# Nanobody design against a RelE/ParE family toxin

The target is a type II toxin-antitoxin system RelE/ParE family toxin from Actinomycetes.

Target sequence: MALSFDPEAAERWKSLCASDKPYERAVRAAVGTVLRRLDQAPELHRVGAIQFGTTPTTWARTVDAGLGADWIVIWTTETEREIRILRIEPTPSL

Starting nanobody, numbered sequentially along the chain: QVQLAETGGGLVQPGGARTLSCAASESINSIDLMGWYRQAPGKPRELVAEIIPDGFTNYGDSLKGRFTISRDNAANTVNLQMNNLAPEDTALYYCNALAVRGRKPDDYWGQGTQVTVSS

Predicted structure:
Amino acid sequence: MALSFDPEAAERWKSLCASDKPYERAVRAAVGTVLRRLDQAPELHRVGAIQFGTTPTTWARTVDAGLGADWIVIWTTETEREIRILRIEPTPSL
Amino acid sequence: QVQLAETGGGLVQPGGARTLSCAASESINSIDLMGWYRQAPGKPRELVAEIIPDGFTNYGDSLKGRFTISRDNAANTVNLQMNNLAPEDTALYYCNALAVRGRKPDDYWGQGTQVTVSS
Repeated sequence: MALSFDPEAAERWKSLCASDKPYERAVRAAVGTVLRRLDQAPELHRVGAIQFGTTPTTWARTVDAGLGADWIVIWTTETEREIRILRIEPTPSL
Repeated sequence: QVQLAETGGGLVQPGGARTLSCAASESINSIDLMGWYRQAPGKPRELVAEIIPDGFTNYGDSLKGRFTISRDNAANTVNLQMNNLAPEDTALYYCNALAVRGRKPDDYWGQGTQVTVSS
């Protein structure tokens, strides 16, 4: 139920949480929504997420912080109880 | 435009408690991020606590154990419970709302409410 973070994701998240810039605050609100829902009900929040055929399964979801699908959250689900946040980063050019 | 009205400031004894409330002119469910900042004289403004509609919270460093942010949907307020107050907590406390509308986030601030912790 508690999320774990890979080092790069943890560092990015800490930086977003410390920023007072309006855009970065919007990013952490949008990412925070994904993280909150993963922590509370991980099985229900995979709808619409991109699934990769890795072992363990990897999921990705874009979020909109004001520029349309600006950022992406990438996580893995070894079990319903074990979610690891792999990446939180700006979305590659779409 | 979102308008924000803070209440609950004032004088408090060290070790005391106080609750600040921020009323918003729009539904707090339509605002992407709401929270509290504080600024003491001669110091930069700093984040105290913030909350999103889904309930995720973020706190300034070393404040999490003493301060709690919450939403009251019925009153349409975001509230800050402050416990075990110390003189270092003396500051002007501002409510903030951030709404993503179209191309960029819009940032709104209240006028602030003073909290003074006396010796």

All structures and substitution effects described here are computed, not measured.

## Trial 1

Q: The binder's N58, in CDR2, rests against target C17 and hydrogen-bonds to its backbone. Is complex formation predicted to be favoured or disfavoured by N58G?

A: Disfavoured, so the starting design remains the parent. The variant cannot be placed reliably on the target. Glycine probably leaves a gap beside C17 and makes the chain more flexible.

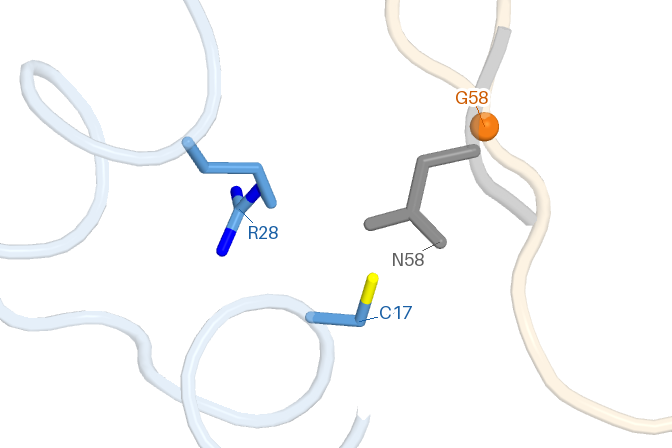
N58G near target C17 and R28, with the old side chain gray, the new one orange and target residues blue. These views use one predicted model apiece and draw its polar contacts as dashes; the text goes by what most predictions agree on, which may be fewer bonds.

## Trial 2

Q: The binder's D106, in CDR3, has no lasting contact with the target. Does D106Y leave predicted binding unchanged?

A: No, it goes up, and this variant becomes the parent. Y106 makes no lasting contact either, so the contacts do not explain the gain.

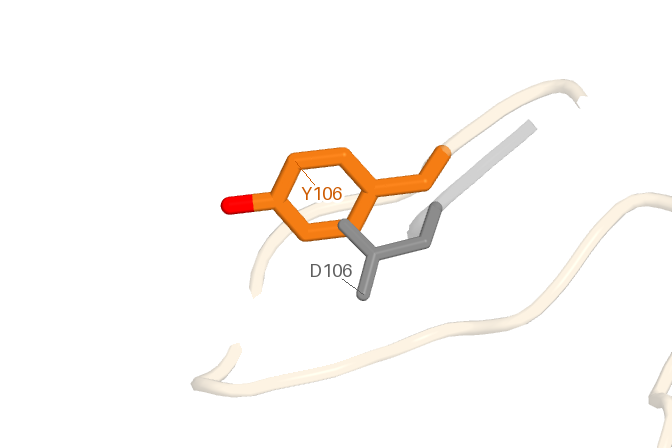
D106Y, with no target residue close enough to draw.

## Trial 3

Q: The binder's F56, in CDR2, lies against target W13 and G32. After F56W, how well is the nanobody expected to bind?

A: Probably better than before, and W56 is carried forward. It keeps those contacts and also reaches target C17, R28 and R36. The larger ring seems to cover more of the surface left open by G32, which has no side chain.

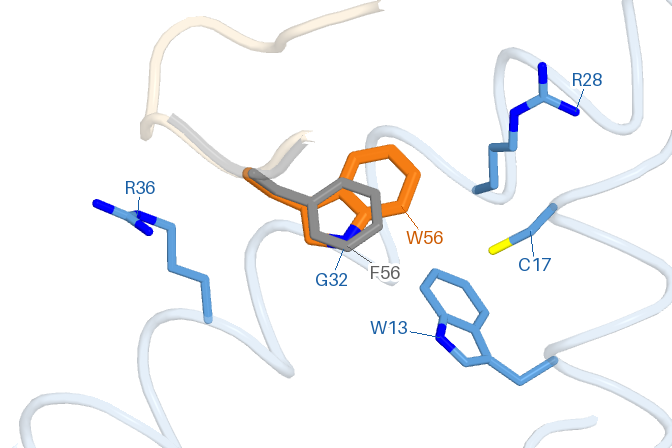
F56W with target W13, C17, R28, G32 and R36.

## Trial 4

Q: The binder's I52, in CDR2, touches target A29 and T33. Going by the prediction, would you keep the I52M variant or drop it?

A: Drop it; modelled binding suffers badly. M52 touches only A29. The binder's D54 trades its salt bridge from target R37 to R36, while binder L33 loses target A29 and binder W56 loses target C17. A long, unbranched side chain may unsettle its neighbours here.

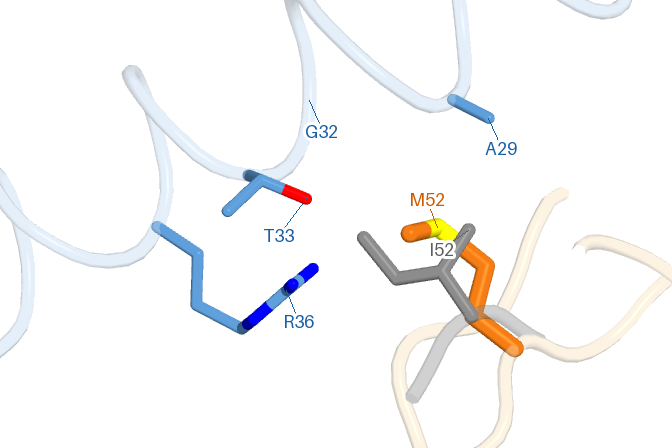
I52M with target A29, G32, T33 and R36.

## Trial 5

Q: The binder's W56 spans target W13, C17, R28, G32 and R36. With W56N, is predicted binding tightened or loosened?

A: Greatly loosened, by the look of it, so W56 stays. No dependable binding arrangement emerges. A small polar amide presumably cannot replace the ring's broad packing surface.

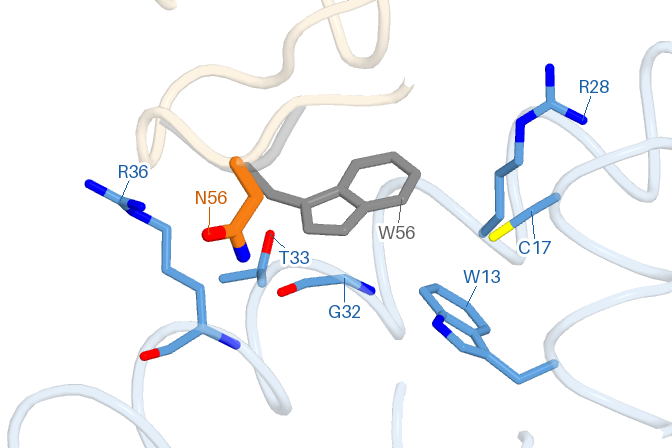
W56N laid onto the parent's pose, with target W13, C17, R28, G32, T33 and R36.

## Trial 6

Q: The binder's N58 still touches target C17 and bonds to its backbone. Does the prediction favour or disfavour complex formation with N58D?

A: It strongly disfavours it, and the parent stands. The variant's position on the target is uncertain. Aspartate is about the size of asparagine, so the likely problem is placing a negative charge against C17 and its backbone.

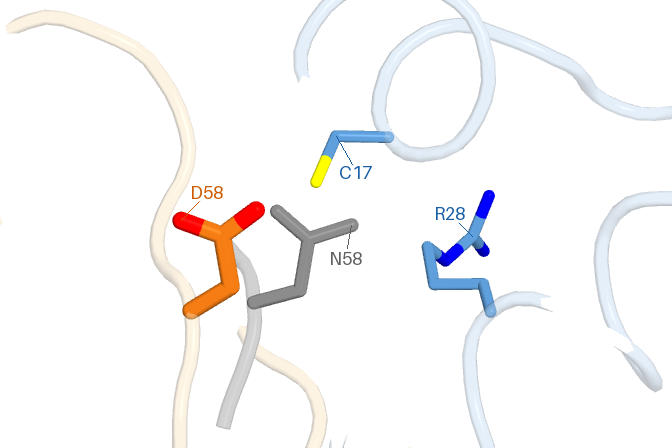
N58D with target C17 and R28.

## Trial 7

Q: The binder's D32, in CDR1, only grazes target A29. Does D32S leave expected binding unchanged?

A: Yes, essentially, and the parent is retained. S32 brushes A29 just as lightly, suggesting that the charge at this peripheral position contributes little.

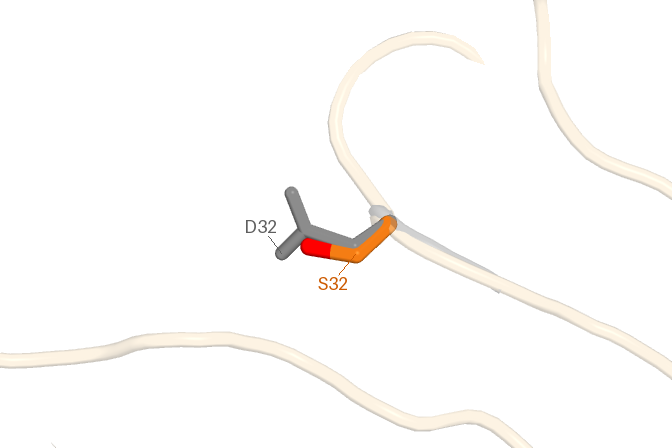
D32S, with no target residue near enough to show.

## Trial 8

Q: The binder's D107, in CDR3, forms a salt bridge with target R25. After D107Y, how well is the nanobody predicted to bind?

A: Probably far less well, so D107 stays. The model finds no convincing placement. Tyrosine removes the charge that pairs with R25 and may also crowd the binder's Y37 and N96, which hydrogen-bond to that arginine in the starting design.

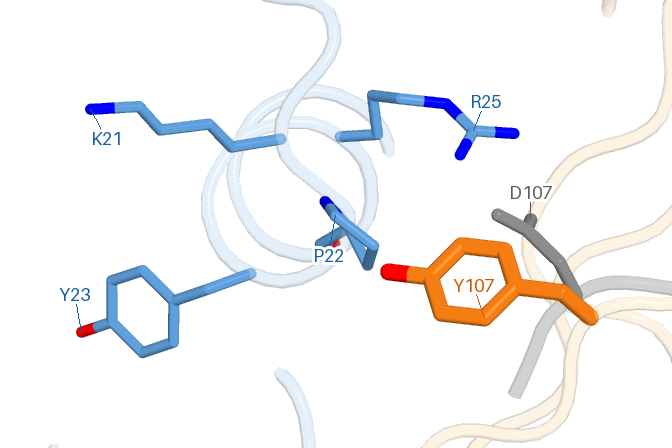
D107Y laid onto the parent's pose, with target K21, P22, Y23 and R25.

## Trial 9

Q: The binder's L33, in CDR1, sits against target R25 and A29. On computed binding, would you keep the L33D variant or drop it?

A: Drop it; predicted binding suffers. D33 forms a salt bridge with R25 but loses A29. Binder D54 also gains a salt bridge with target R36, and binder P105 meets target Y23. These gains apparently do not repay the loss of leucine's nonpolar packing.

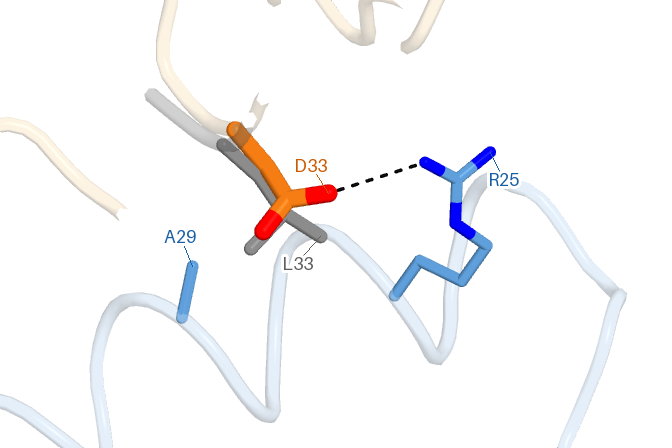
L33D with target R25 and A29.

## Trial 10

Q: The binder's W56 covers the target patch from W13 and C17 to R28, G32 and R36. With W56D, is modelled binding tightened or loosened?

A: Much loosened, it appears, and the parent holds. D56 forms a salt bridge with R28 and touches R36, but leaves W13, C17 and G32. Binder E50 gains a salt bridge with target R25, binder T57 gains a backbone hydrogen bond with R28, and binder L33 loses target A29. As with asparagine, a small polar group seems a poor replacement for the ring.

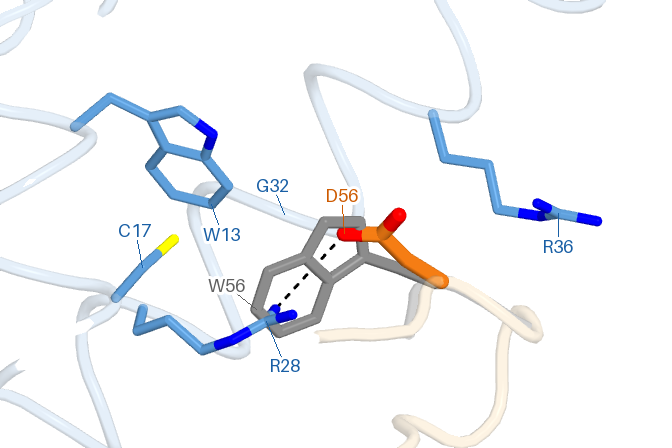
W56D with target W13, C17, R28, G32 and R36.

## Trial 11

Q: The binder's I52 contacts target A29 and T33. Is complex formation expected to be favoured or disfavoured by I52P?

A: Heavily disfavoured, so the parent is unchanged. P52 retains only A29. Binder D54 moves its backbone hydrogen bond from target R36 to T33 and gains a salt bridge with R36. Binder W56 leaves target C17 and R28 and meets target L3. Proline's constrained backbone may reshape CDR2 and displace the tryptophan.

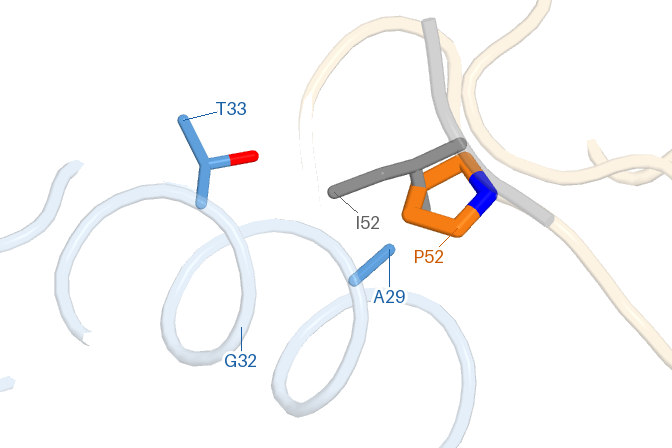
I52P with target A29, G32 and T33.

## Trial 12

Q: The binder's R103, in CDR3, leans on the target loop at L67 and G68. Does R103Q leave computed binding unchanged?

A: Yes, more or less, and R103 is retained. Q103 touches the same residues, so this contact probably needs no positive charge.

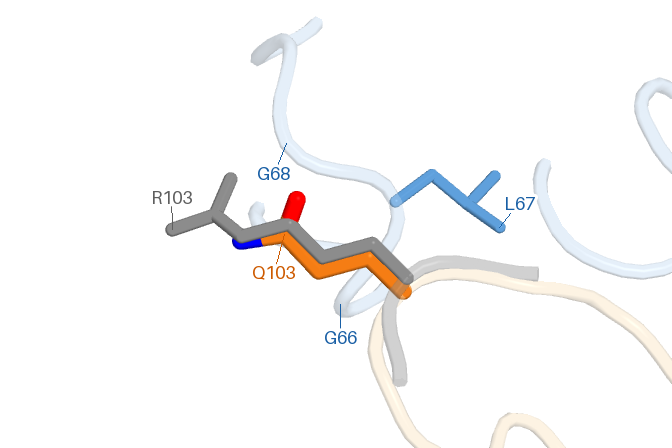
R103Q with target G66, L67 and G68.

## Trial 13

Q: The binder's L98, in CDR3, nestles against target P22, R25 and A26. After L98F, how well should the nanobody bind, according to the model?

A: Probably less well, so L98 stays. F98 has the same partners, and the contacts alone do not explain the decline. A rigid ring may fit this part of the helix less comfortably.

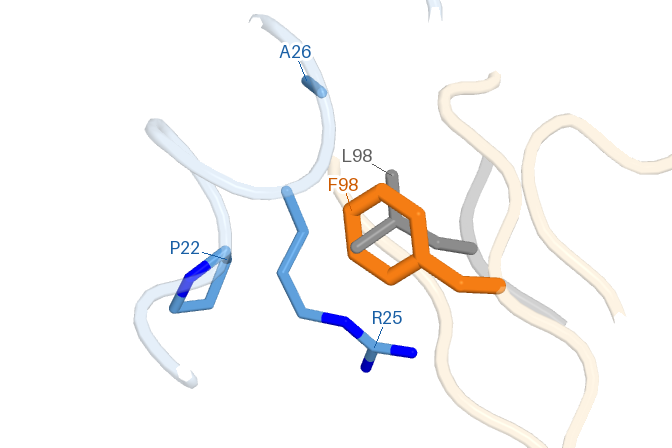
L98F with target P22, R25 and A26.

## Trial 14

Q: The binder's D54, in CDR2, touches target T33 and R37, with a salt bridge to R37 and a backbone hydrogen bond with R36. Would you keep the D54S variant or drop it, given the prediction?

A: Either way; predicted binding hardly shifts, and the parent continues with D54. S54 preserves only the backbone hydrogen bond, which suggests that the salt bridge is dispensable.

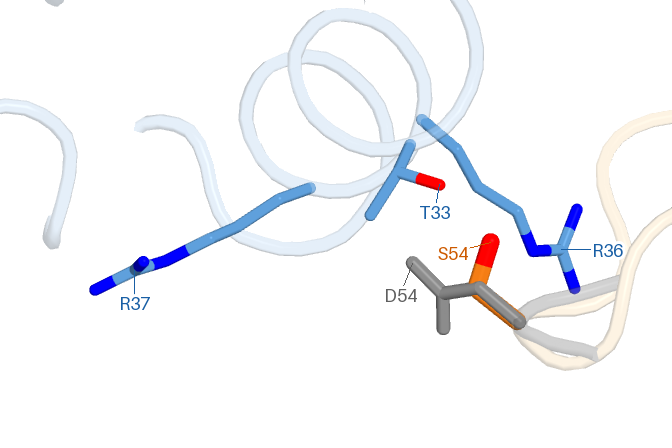
D54S with target T33, R36 and R37.

## Trial 15

Q: The binder's I52 rests on target A29 and T33. With I52T, is expected binding tightened or loosened?

A: Tightened, by the look of it, and this variant becomes the parent. T52 touches only A29. Binder D54 gains a salt bridge with target R36, binder G55 gains a backbone hydrogen bond with R36, and binder W56 reaches A29.

Methionine and proline also lose T33 and bring the R36 salt bridge, so neither change explains the difference. Threonine keeps isoleucine's branching next to the backbone in a smaller side chain, which may let CDR2 settle closer without dislodging W56.

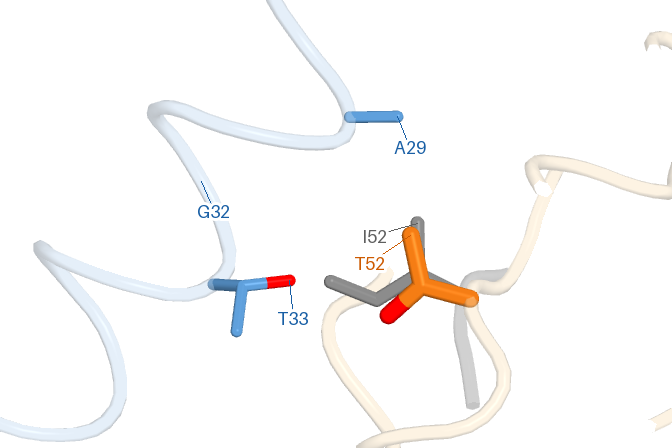
I52T with target A29, G32 and T33.

## Trial 16

Q: In this parent too, the binder's N58 touches target C17 and hydrogen-bonds to its backbone. Is complex formation predicted to be favoured or disfavoured by N58L?

A: Neither; it is about the same, and N58 stays. L58 gives up the hydrogen bond but lies against C17 and target R28, while binder W56 loses C17. Taken with glycine and aspartate, this suggests that an uncharged side chain filling the space matters more than the bond itself.

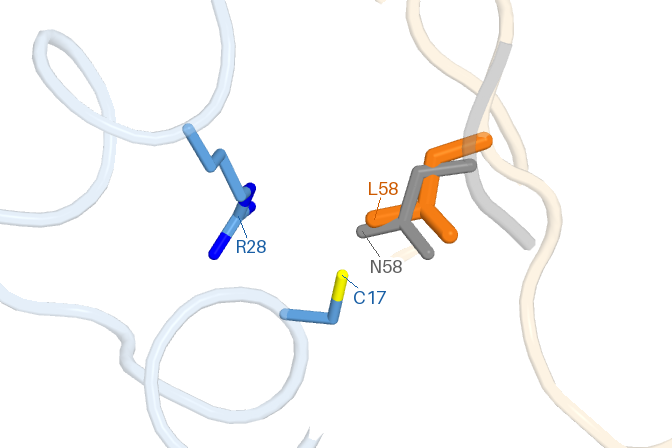
N58L with target C17 and R28.

## The final design

The best design comes from trial 15 and carries D106Y, F56W and I52T. Its predicted binding is far better than the starting design's, and its interface is modelled with confidence.

Final sequence: QVQLAETGGGLVQPGGARTLSCAASESINSIDLMGWYRQAPGKPRELVAEITPDGWTNYGDSLKGRFTISRDNAANTVNLQMNNLAPEDTALYYCNALAVRGRKPYDYWGQGTQVTVSS

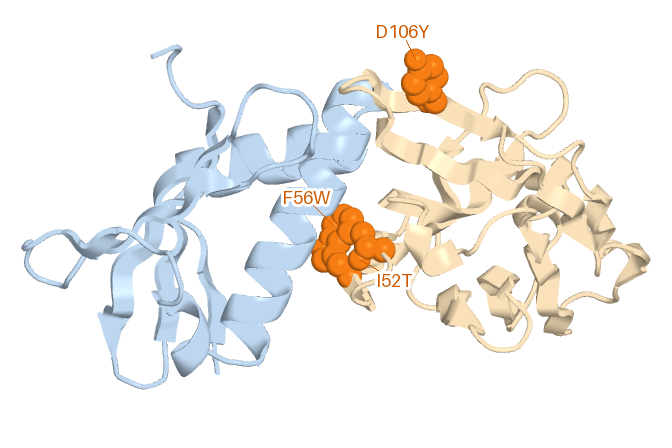
The final complex, with the target pale blue, the binder pale orange and side chains that differ from the start as orange spheres.

## What this target wants from a binder

The predictions favour a binder that follows the target's helical surface from P22 to R37 and reaches across to W13 and C17.

In the binder's CDR2, they favour a large aromatic at 56, with tryptophan the best tried. Position 52 does best with compact, branched threonine over target A29. Position 58 suits an uncharged side chain, asparagine or leucine, against target C17.

Around target R25, they favour the binder's acidic D107, with leucines at 33 and 98 for nonpolar packing. Binder Y37 and N96 also hydrogen-bond to R25, and binder E50 pairs with target R28, though these positions are untested. The charges at binder 32, 54 and 103 each appear optional, and tyrosine is preferred to aspartate at 106 for reasons the contacts do not show.

On the binder, the predictions argue against small polar residues at 56, glycine or aspartate at 58, methionine or proline at 52, and aromatic replacements at 98 or 107. Although the site is rich in arginine, trading packing for a salt bridge at binder 33 or 56 lowers predicted binding.